Client: The target is a TerB family tellurite resistance protein from Maribacter, possibly just one domain of it. Its sequence: MENKTAQLYYHIGILFYAIAMADKKVHEEEYNKLKILLRQKWLQYPDIDEKTNKDNALEIYNAFTKMLEQGTDSEECFNRYRTYFLKNKPKFTDELKALIWETGQSIATSFAKKNKSELVILAKLRILFQD

The starting minibinder has 82 residues: QPLSRAEELRRQVRIGRRWALSGAFDDDDEEAQAADANPEVDAAFTEEMLLRAIYIFRRTGELDFFRIMKRKYRRMLRRRAQ

Modelled complex:
Amino acid sequence: MENKTAQLYYHIGILFYAIAMADKKVHEEEYNKLKILLRQKWLQYPDIDEKTNKDNALEIYNAFTKMLEQGTDSEECFNRYRTYFLKNKPKFTDELKALIWETGQSIATSFAKKNKSELVILAKLRILFQD
Amino acid sequence: QPLSRAEELRRQVRIGRRWALSGAFDDDDEEAQAADANPEVDAAFTEEMLLRAIYIFRRTGELDFFRIMKRKYRRMLRRRAQ
Repeated sequence: MENKTAQLYYHIGILFYAIAMADKKVHEEEYNKLKILLRQKWLQYPDIDEKTNKDNALEIYNAFTKMLEQGTDSEECFNRYRTYFLKNKPKFTDELKALIWETGQSIATSFAKKNKSELVILAKLRILFQD
Repeated sequence: QPLSRAEELRRQVRIGRRWALSGAFDDDDEEAQAADANPEVDAAFTEEMLLRAIYIFRRTGELDFFRIMKRKYRRMLRRRAQ
């Protein structure tokens, strides 16, 4: 049985995994950055009660961890996210898109190098949000 | 009357190309130029992707990304001219 809210945050989690896995390895810095931002930003998401924010952040974390355990391909995860986004656009408010972008960008820059494969996924994500 | 999706995409590409060829917001950071010249990453971008990204990142004020995409586009043009 599909929980519509859980599906949203599941797909957000596999997007963050796709960004972190873009160089074929999830670095400790990227994993740690995700955990920090989940605590600092996603638990504090406005206009949603604390228990629901915790459940949503946990779904993101669990989806990321599941993909990491399975060694799933970065491009596959991004394509699954893109398919979901295009079919569920109204769920992606401007506020949610901004937080997704901030989190994804922070993950990508946590292992400092300017010209990484994460840049491709970030550009694709920015373009996707304009569609 | 609002633009169709196809018309909006063409507009973004047209503006992106104009901005890509402009010197606005360029910097003289030679190390950044060398650091972001990665053939594998460059090859992952189509012309349309680069031009749309150039438009979007300037509009959002994300100038570091804007400059990176402009440099990639200019490298693409140089390769075509050779």

What does the site look like?

Consultant: It is a mostly helical surface, with target Trp101, Leu119, Val120, Leu122, Ala123 and Ile127 among charged residues such as Lys116, Lys124, Arg126 and Asp131. All structures and binding effects here, however plausible, are computed rather than measured.

Client: Every swap is in the binder. Judge the first trial, Arg5→Asp with Asn38→Asp: does binding drop?

Consultant: No, it is predicted to hold steady. Position 5 loses its salt bridge to target Asp131, while the new loop aspartate forms one with target Lys116. The two may offset each other. The start remains the working design.

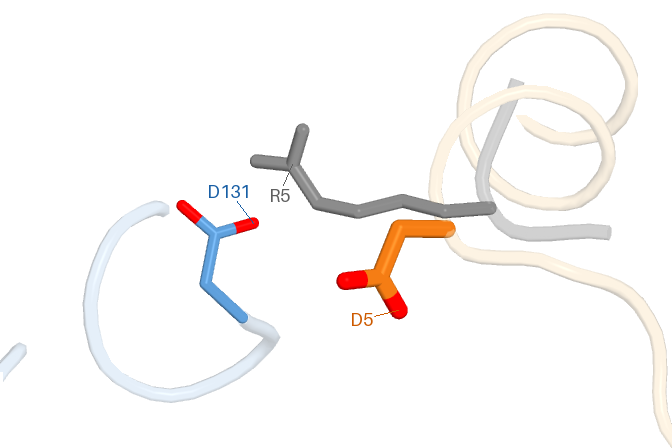
Arg5→Asp near target Asp131, with the old side chain gray, the new one orange and target residues blue. Only one of the repeated predictions is pictured each time, with dashes for its possible hydrogen bonds; the text counts only contacts that most of the models share.

Client: Verdict on Phe57→Tyr?

Consultant: Very detrimental, by prediction. Phe57, in helix 4, rests against target Trp101 and Arg126, and with tyrosine no reliable binding arrangement emerges. The added hydroxyl may lack room or a hydrogen-bond partner.

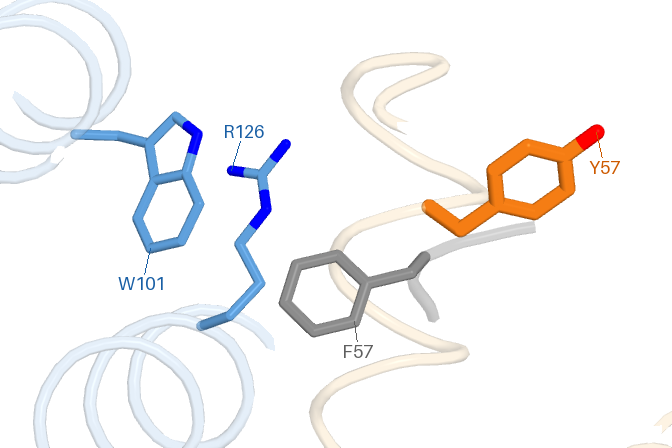
Phe57→Tyr overlaid on the earlier pose, with target Trp101 and Arg126.

Client: Would Phe57→Tyr plus Ile68→Arg bind weaker than the working design, or stronger?

Consultant: Much weaker, the prediction says, with the placement again uncertain. Ile68 in helix 5 only grazes target Lys114 and Leu119. The tyrosine alone does comparable harm, so all we learn about the arginine is that it brings no rescue.

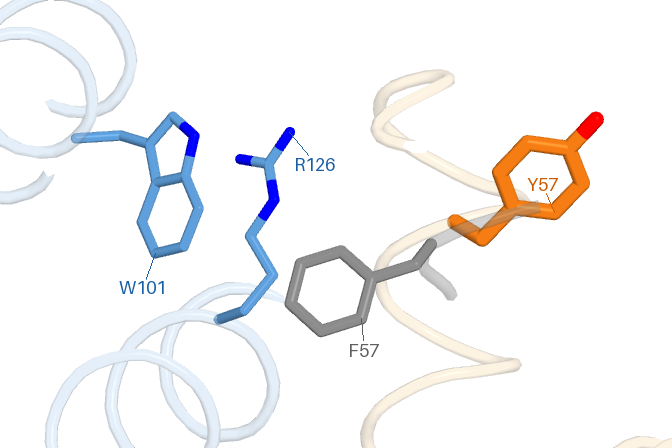
Phe57→Tyr laid over the earlier pose, beside target Trp101 and Arg126.

Client: Does Phe45→Tyr weaken binding?

Consultant: Yes, in the model it does. This loop phenylalanine covers target Leu119, Val120 and Ala123, and the variant has no dependable pose. That nonpolar patch probably offers a hydroxyl little to replace the water it sheds.

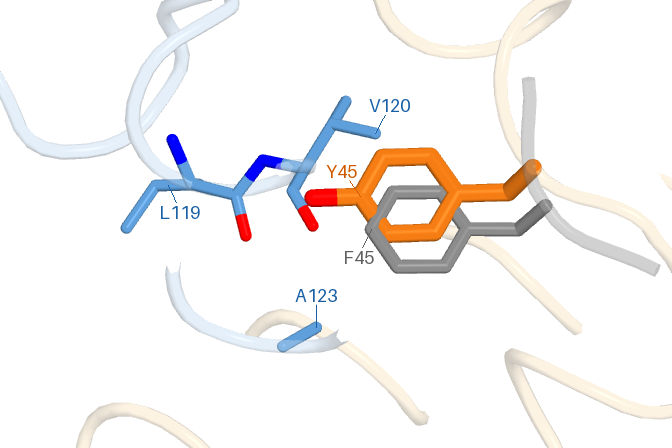
Phe45→Tyr with target Leu119, Val120 and Ala123.

Client: Determine whether binding rises after Arg52→Glu with Phe57→Asp.

Consultant: No, it is predicted to fall steeply, and the pose is unresolved. Arg52 in helix 4 pairs with target Asp131, which glutamate would likely repel, while aspartate removes the ring lying against target Trp101. Either could be responsible.

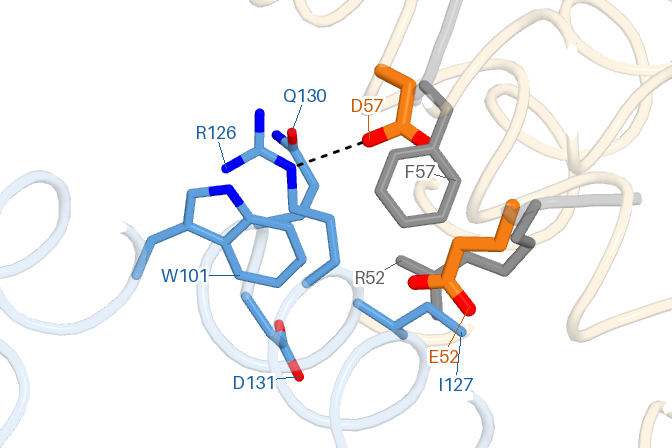
Arg52→Glu and Phe57→Asp with target Trp101, Arg126, Ile127, Gln130 and Asp131.

Client: Judge Phe65→Tyr with Met69→Val: does binding drop?

Consultant: Yes, computed binding drops, with no clear docking. Both sit in helix 5 against target Leu119, and Phe65 also meets target Gln105 and Leu122. Added polarity or valine's shorter reach could spoil that packing.

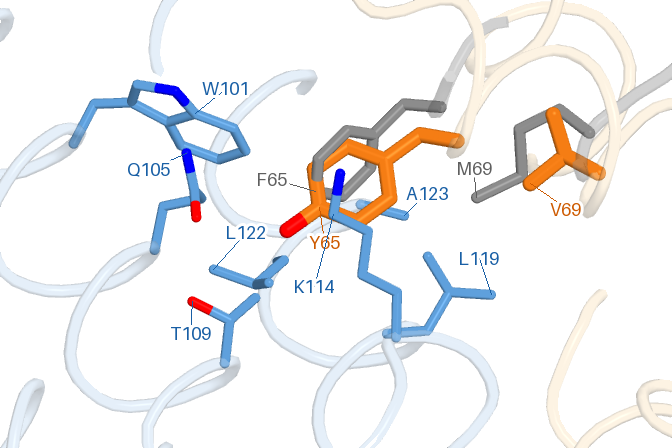
Phe65→Tyr and Met69→Val amid target residues including Gln105, Leu119 and Leu122.

Client: Verdict on Ala35→Asp with Met69→Phe?

Consultant: Neutral, as predicted binding goes. Position 35 in helix 2 goes from brushing target Asn115 to a salt bridge with target Lys113. Phe69 keeps target Leu119 and adds Ala123. Elsewhere, binder Arg52 gains contact with target Ile127 as binder Met49 loses it. The new contacts bring no net benefit, so neither swap stays.

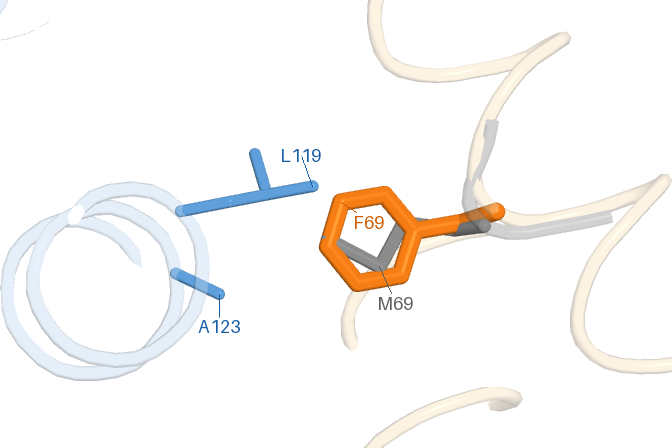
Met69→Phe with target Leu119 and Ala123.

Client: Would Asp36→Gln with Phe45→Trp bind weaker or stronger?

Consultant: Far weaker, most likely, as the model finds no convincing pose. Asp36 in helix 2 touches target Asn115 and makes a backbone hydrogen bond with it. Tryptophan may be too bulky where Phe45 lies on the target's nonpolar patch. That would fit the tyrosine result, but the glutamine could contribute too.

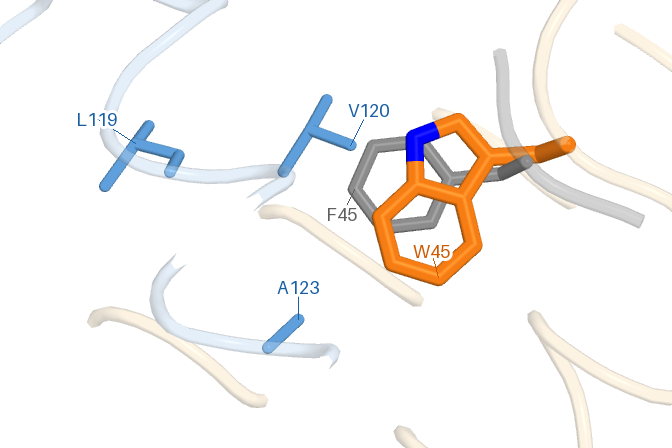
Phe45→Trp with target Leu119, Val120 and Ala123.

Client: Does Asn38→Asp with Met49→Ser weaken binding?

Consultant: Yes, it is expected to, and the placement becomes doubtful. Met49 in helix 4 lies against target Lys124 and Ile127, which small, polar serine would struggle to reach. Asp38 appeared earlier in a neutral pair, so suspicion leans toward the serine, though it is untested alone.

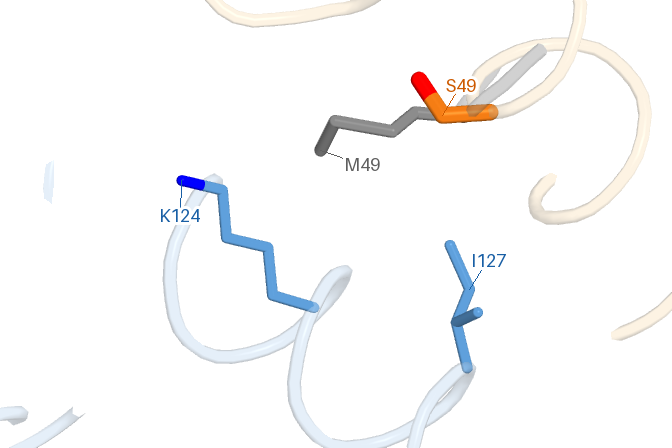
Met49→Ser with target Lys124 and Ile127.

Client: Determine whether binding rises after Leu9→Ile.

Consultant: Yes, predicted binding rises, and this becomes the working design. Neither side chain at this helix 1 position keeps contact with the target. Binder Arg52 picks up target Ile127, but that also happens in neutral trials, so the contacts don't explain the gain.

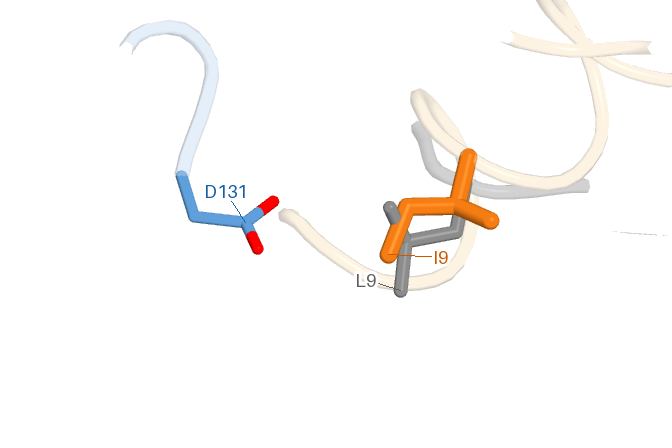
Leu9→Ile with target Asp131.

Client: Judge Phe57→Trp: does binding drop?

Consultant: Yes, sharply in the prediction. Tryptophan keeps target Trp101 and reaches Leu122 and Ala123, but loses Arg126. With tyrosine also faring badly, this spot seems closely fitted to phenylalanine's size and shape.

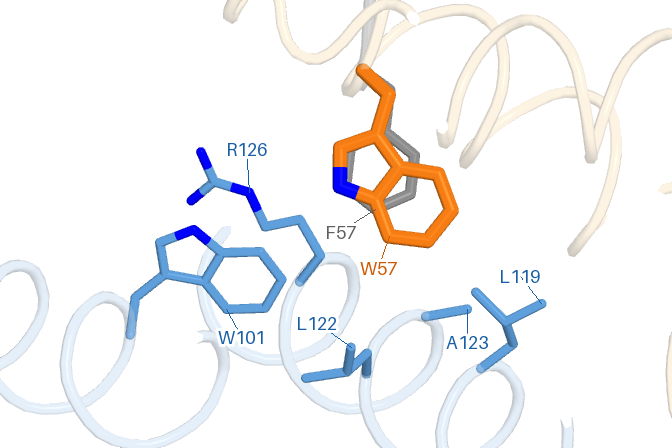
Phe57→Trp with target Trp101, Leu119, Leu122, Ala123 and Arg126.

Client: Verdict on Gln33→Asp with Thr60→Arg?

Consultant: Beneficial, by prediction, and both join the working design. Position 33 in helix 2 has no steady target contact either way. Arg60 in helix 4 lies against target Arg126 as threonine did, now bringing like charges close. Binder Met49 slips off target Ile127, and binder Glu62 stops packing against target Trp101. Arginines can stack, but these contacts give no clear reason for the gain, and neither swap can take the credit alone.

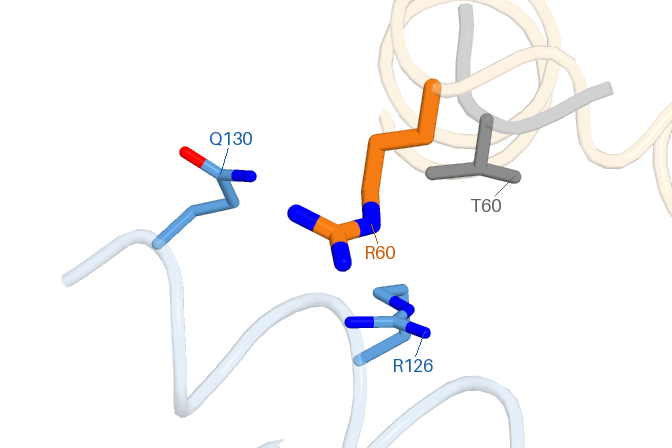
Thr60→Arg with target Arg126 and Gln130.

Client: Would Met76→Leu bind weaker or stronger?

Consultant: Probably neither; the predictions are roughly equal. Neither residue at this helix 5 position holds a contact with the target, which may be why. Methionine stays.

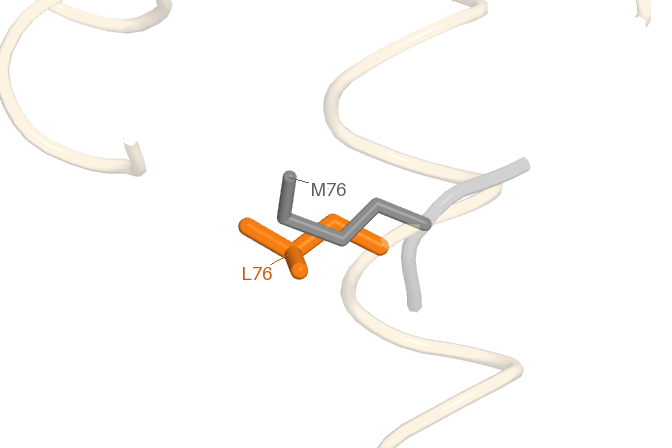
Met76→Leu, with no target residue near enough to draw.

Client: Does Ile56→Tyr with Phe65→Val weaken binding?

Consultant: Yes, severely in the model, leaving no trustworthy pose. Ile56 in helix 4 fits against target Arg126, Ile127 and Gln130, where tyrosine may be crowded. Phe65 now spans target Trp101, Gln105, Leu119 and Leu122, where valine may leave a gap. Their effects can't be separated.

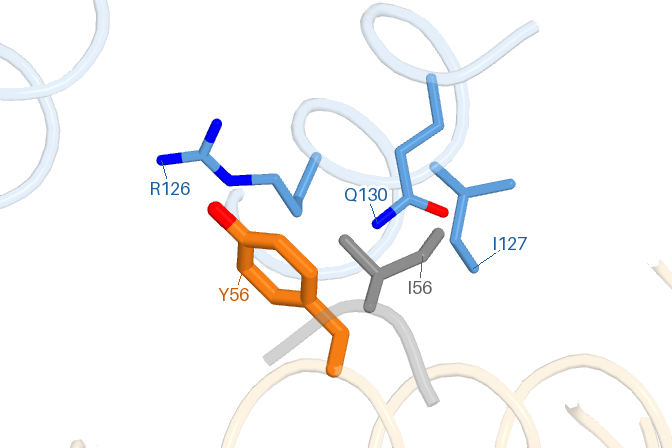
Ile56→Tyr with target Arg126, Ile127 and Gln130.

Client: Determine whether binding rises after Arg52→Ile.

Consultant: No, computed binding falls a long way, and the docking is uncertain. Arginine lays its long chain on target Ile127 and pairs its charged tip with target Asp131. Isoleucine is shorter and uncharged. Together with the glutamate variant, this suggests that reach and positive charge matter here.

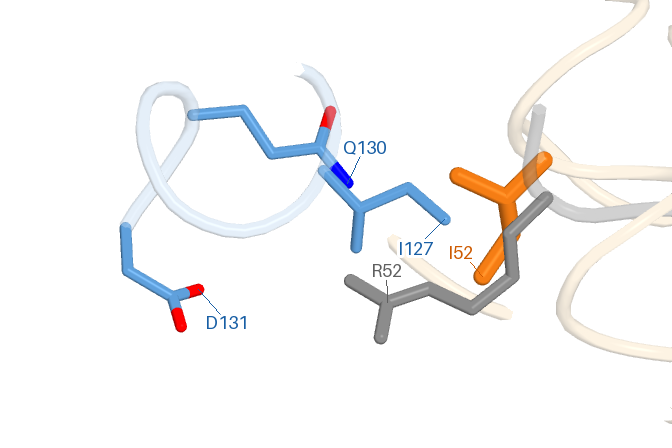
Arg52→Ile with target Ile127, Gln130 and Asp131.

Client: Judge Ala53→Leu: does binding drop?

Consultant: No, it is predicted to climb, and leucine enters the working design. Alanine in helix 4 hardly reaches target Ile127, whereas leucine nestles against target Ala123, Arg126 and Ile127. It probably fills spare space with nonpolar surface, outweighing binder Met49's lost contact with target Lys124.

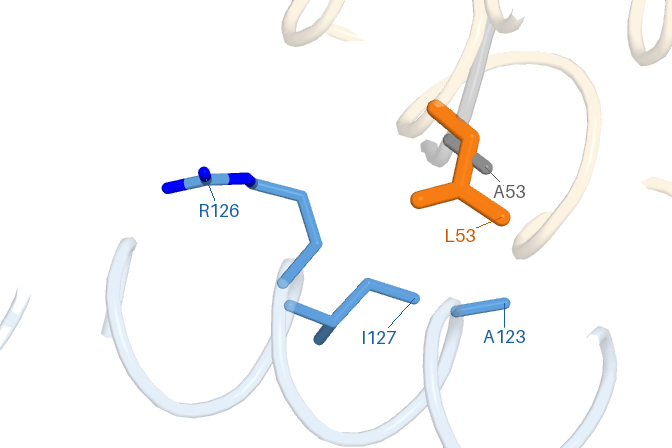
Ala53→Leu with target Ala123, Arg126 and Ile127.

Client: Verdict on Glu62→Asp?

Consultant: Neutral in the prediction, so glutamate stays. The shorter loop residue loses both a hydrogen bond to target Trp101 and a salt bridge to target Arg126. Perhaps those links add little because water competes for them.

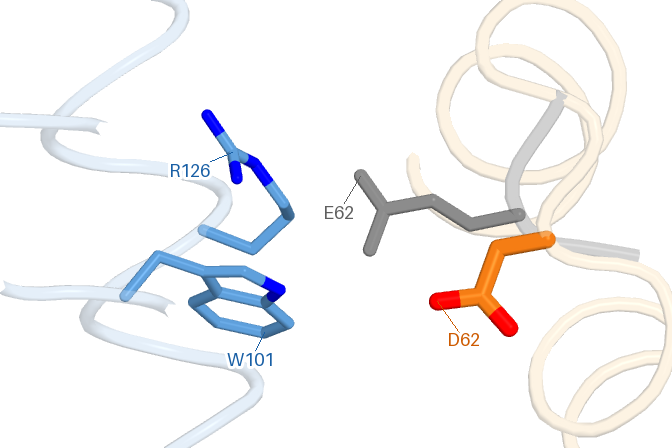
Glu62→Asp with target Trp101 and Arg126.

Client: Would Asp36→Leu with Ile68→Pro bind weaker or stronger?

Consultant: Much weaker, by prediction, with no settled pose. Asp36 now only skims target Lys116, and Ile68 target Leu119, so lost contacts explain little. Proline may disrupt helix 5, which carries binder Phe65 and Met69, though the leucine could also hurt.

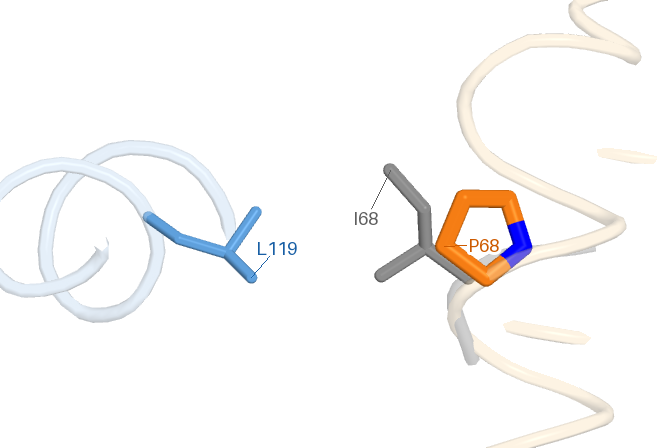
Ile68→Pro overlaid on the earlier pose, with target Leu119.

Client: Which design comes out best?

Consultant: The one carrying Leu9→Ile, Gln33→Asp, Thr60→Arg and Ala53→Leu. It is predicted to bind far better than the start, with a confidently modelled interface. Its sequence: QPLSRAEEIRRQVRIGRRWALSGAFDDDDEEADAADANPEVDAAFTEEMLLRLIYIFRRRGELDFFRIMKRKYRRMLRRRAQ

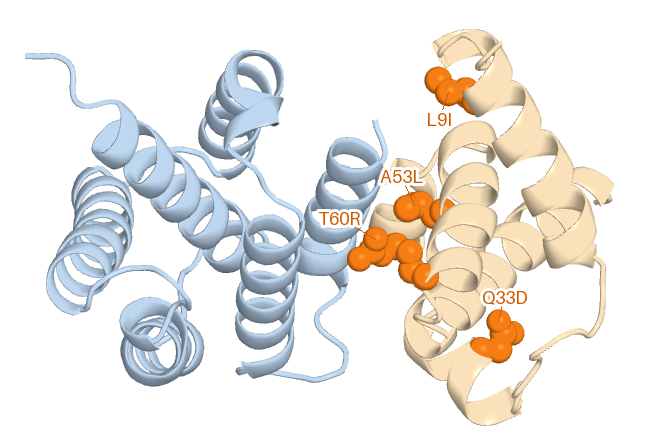
The final complex, target pale blue and binder pale orange, with side chains that differ from the start as orange spheres.

Client: So what does this target want from a binder?

Consultant: The predictions favor closely fitted nonpolar side chains: binder Phe45 on target Leu119, Val120 and Ala123, binder Phe57 against target Trp101 and Arg126, and binder Leu53 between target Ala123, Arg126 and Ile127. Binder Ile56 and Phe65 look worth keeping too, though they were changed only in pairs. Position 52 appears to need a long, positive side chain reaching target Asp131, whereas the salt bridges from binder Arg5 and Glu62 seem more dispensable. Ile9 and the Asp33 and Arg60 pair are favored for unclear reasons.

The predictions argue against adding hydroxyls or bulk to the key phenylalanines and against removing the charge at 52. On evidence from paired swaps only, they also discourage shrinking the nonpolar contact residues or putting proline in helix 5.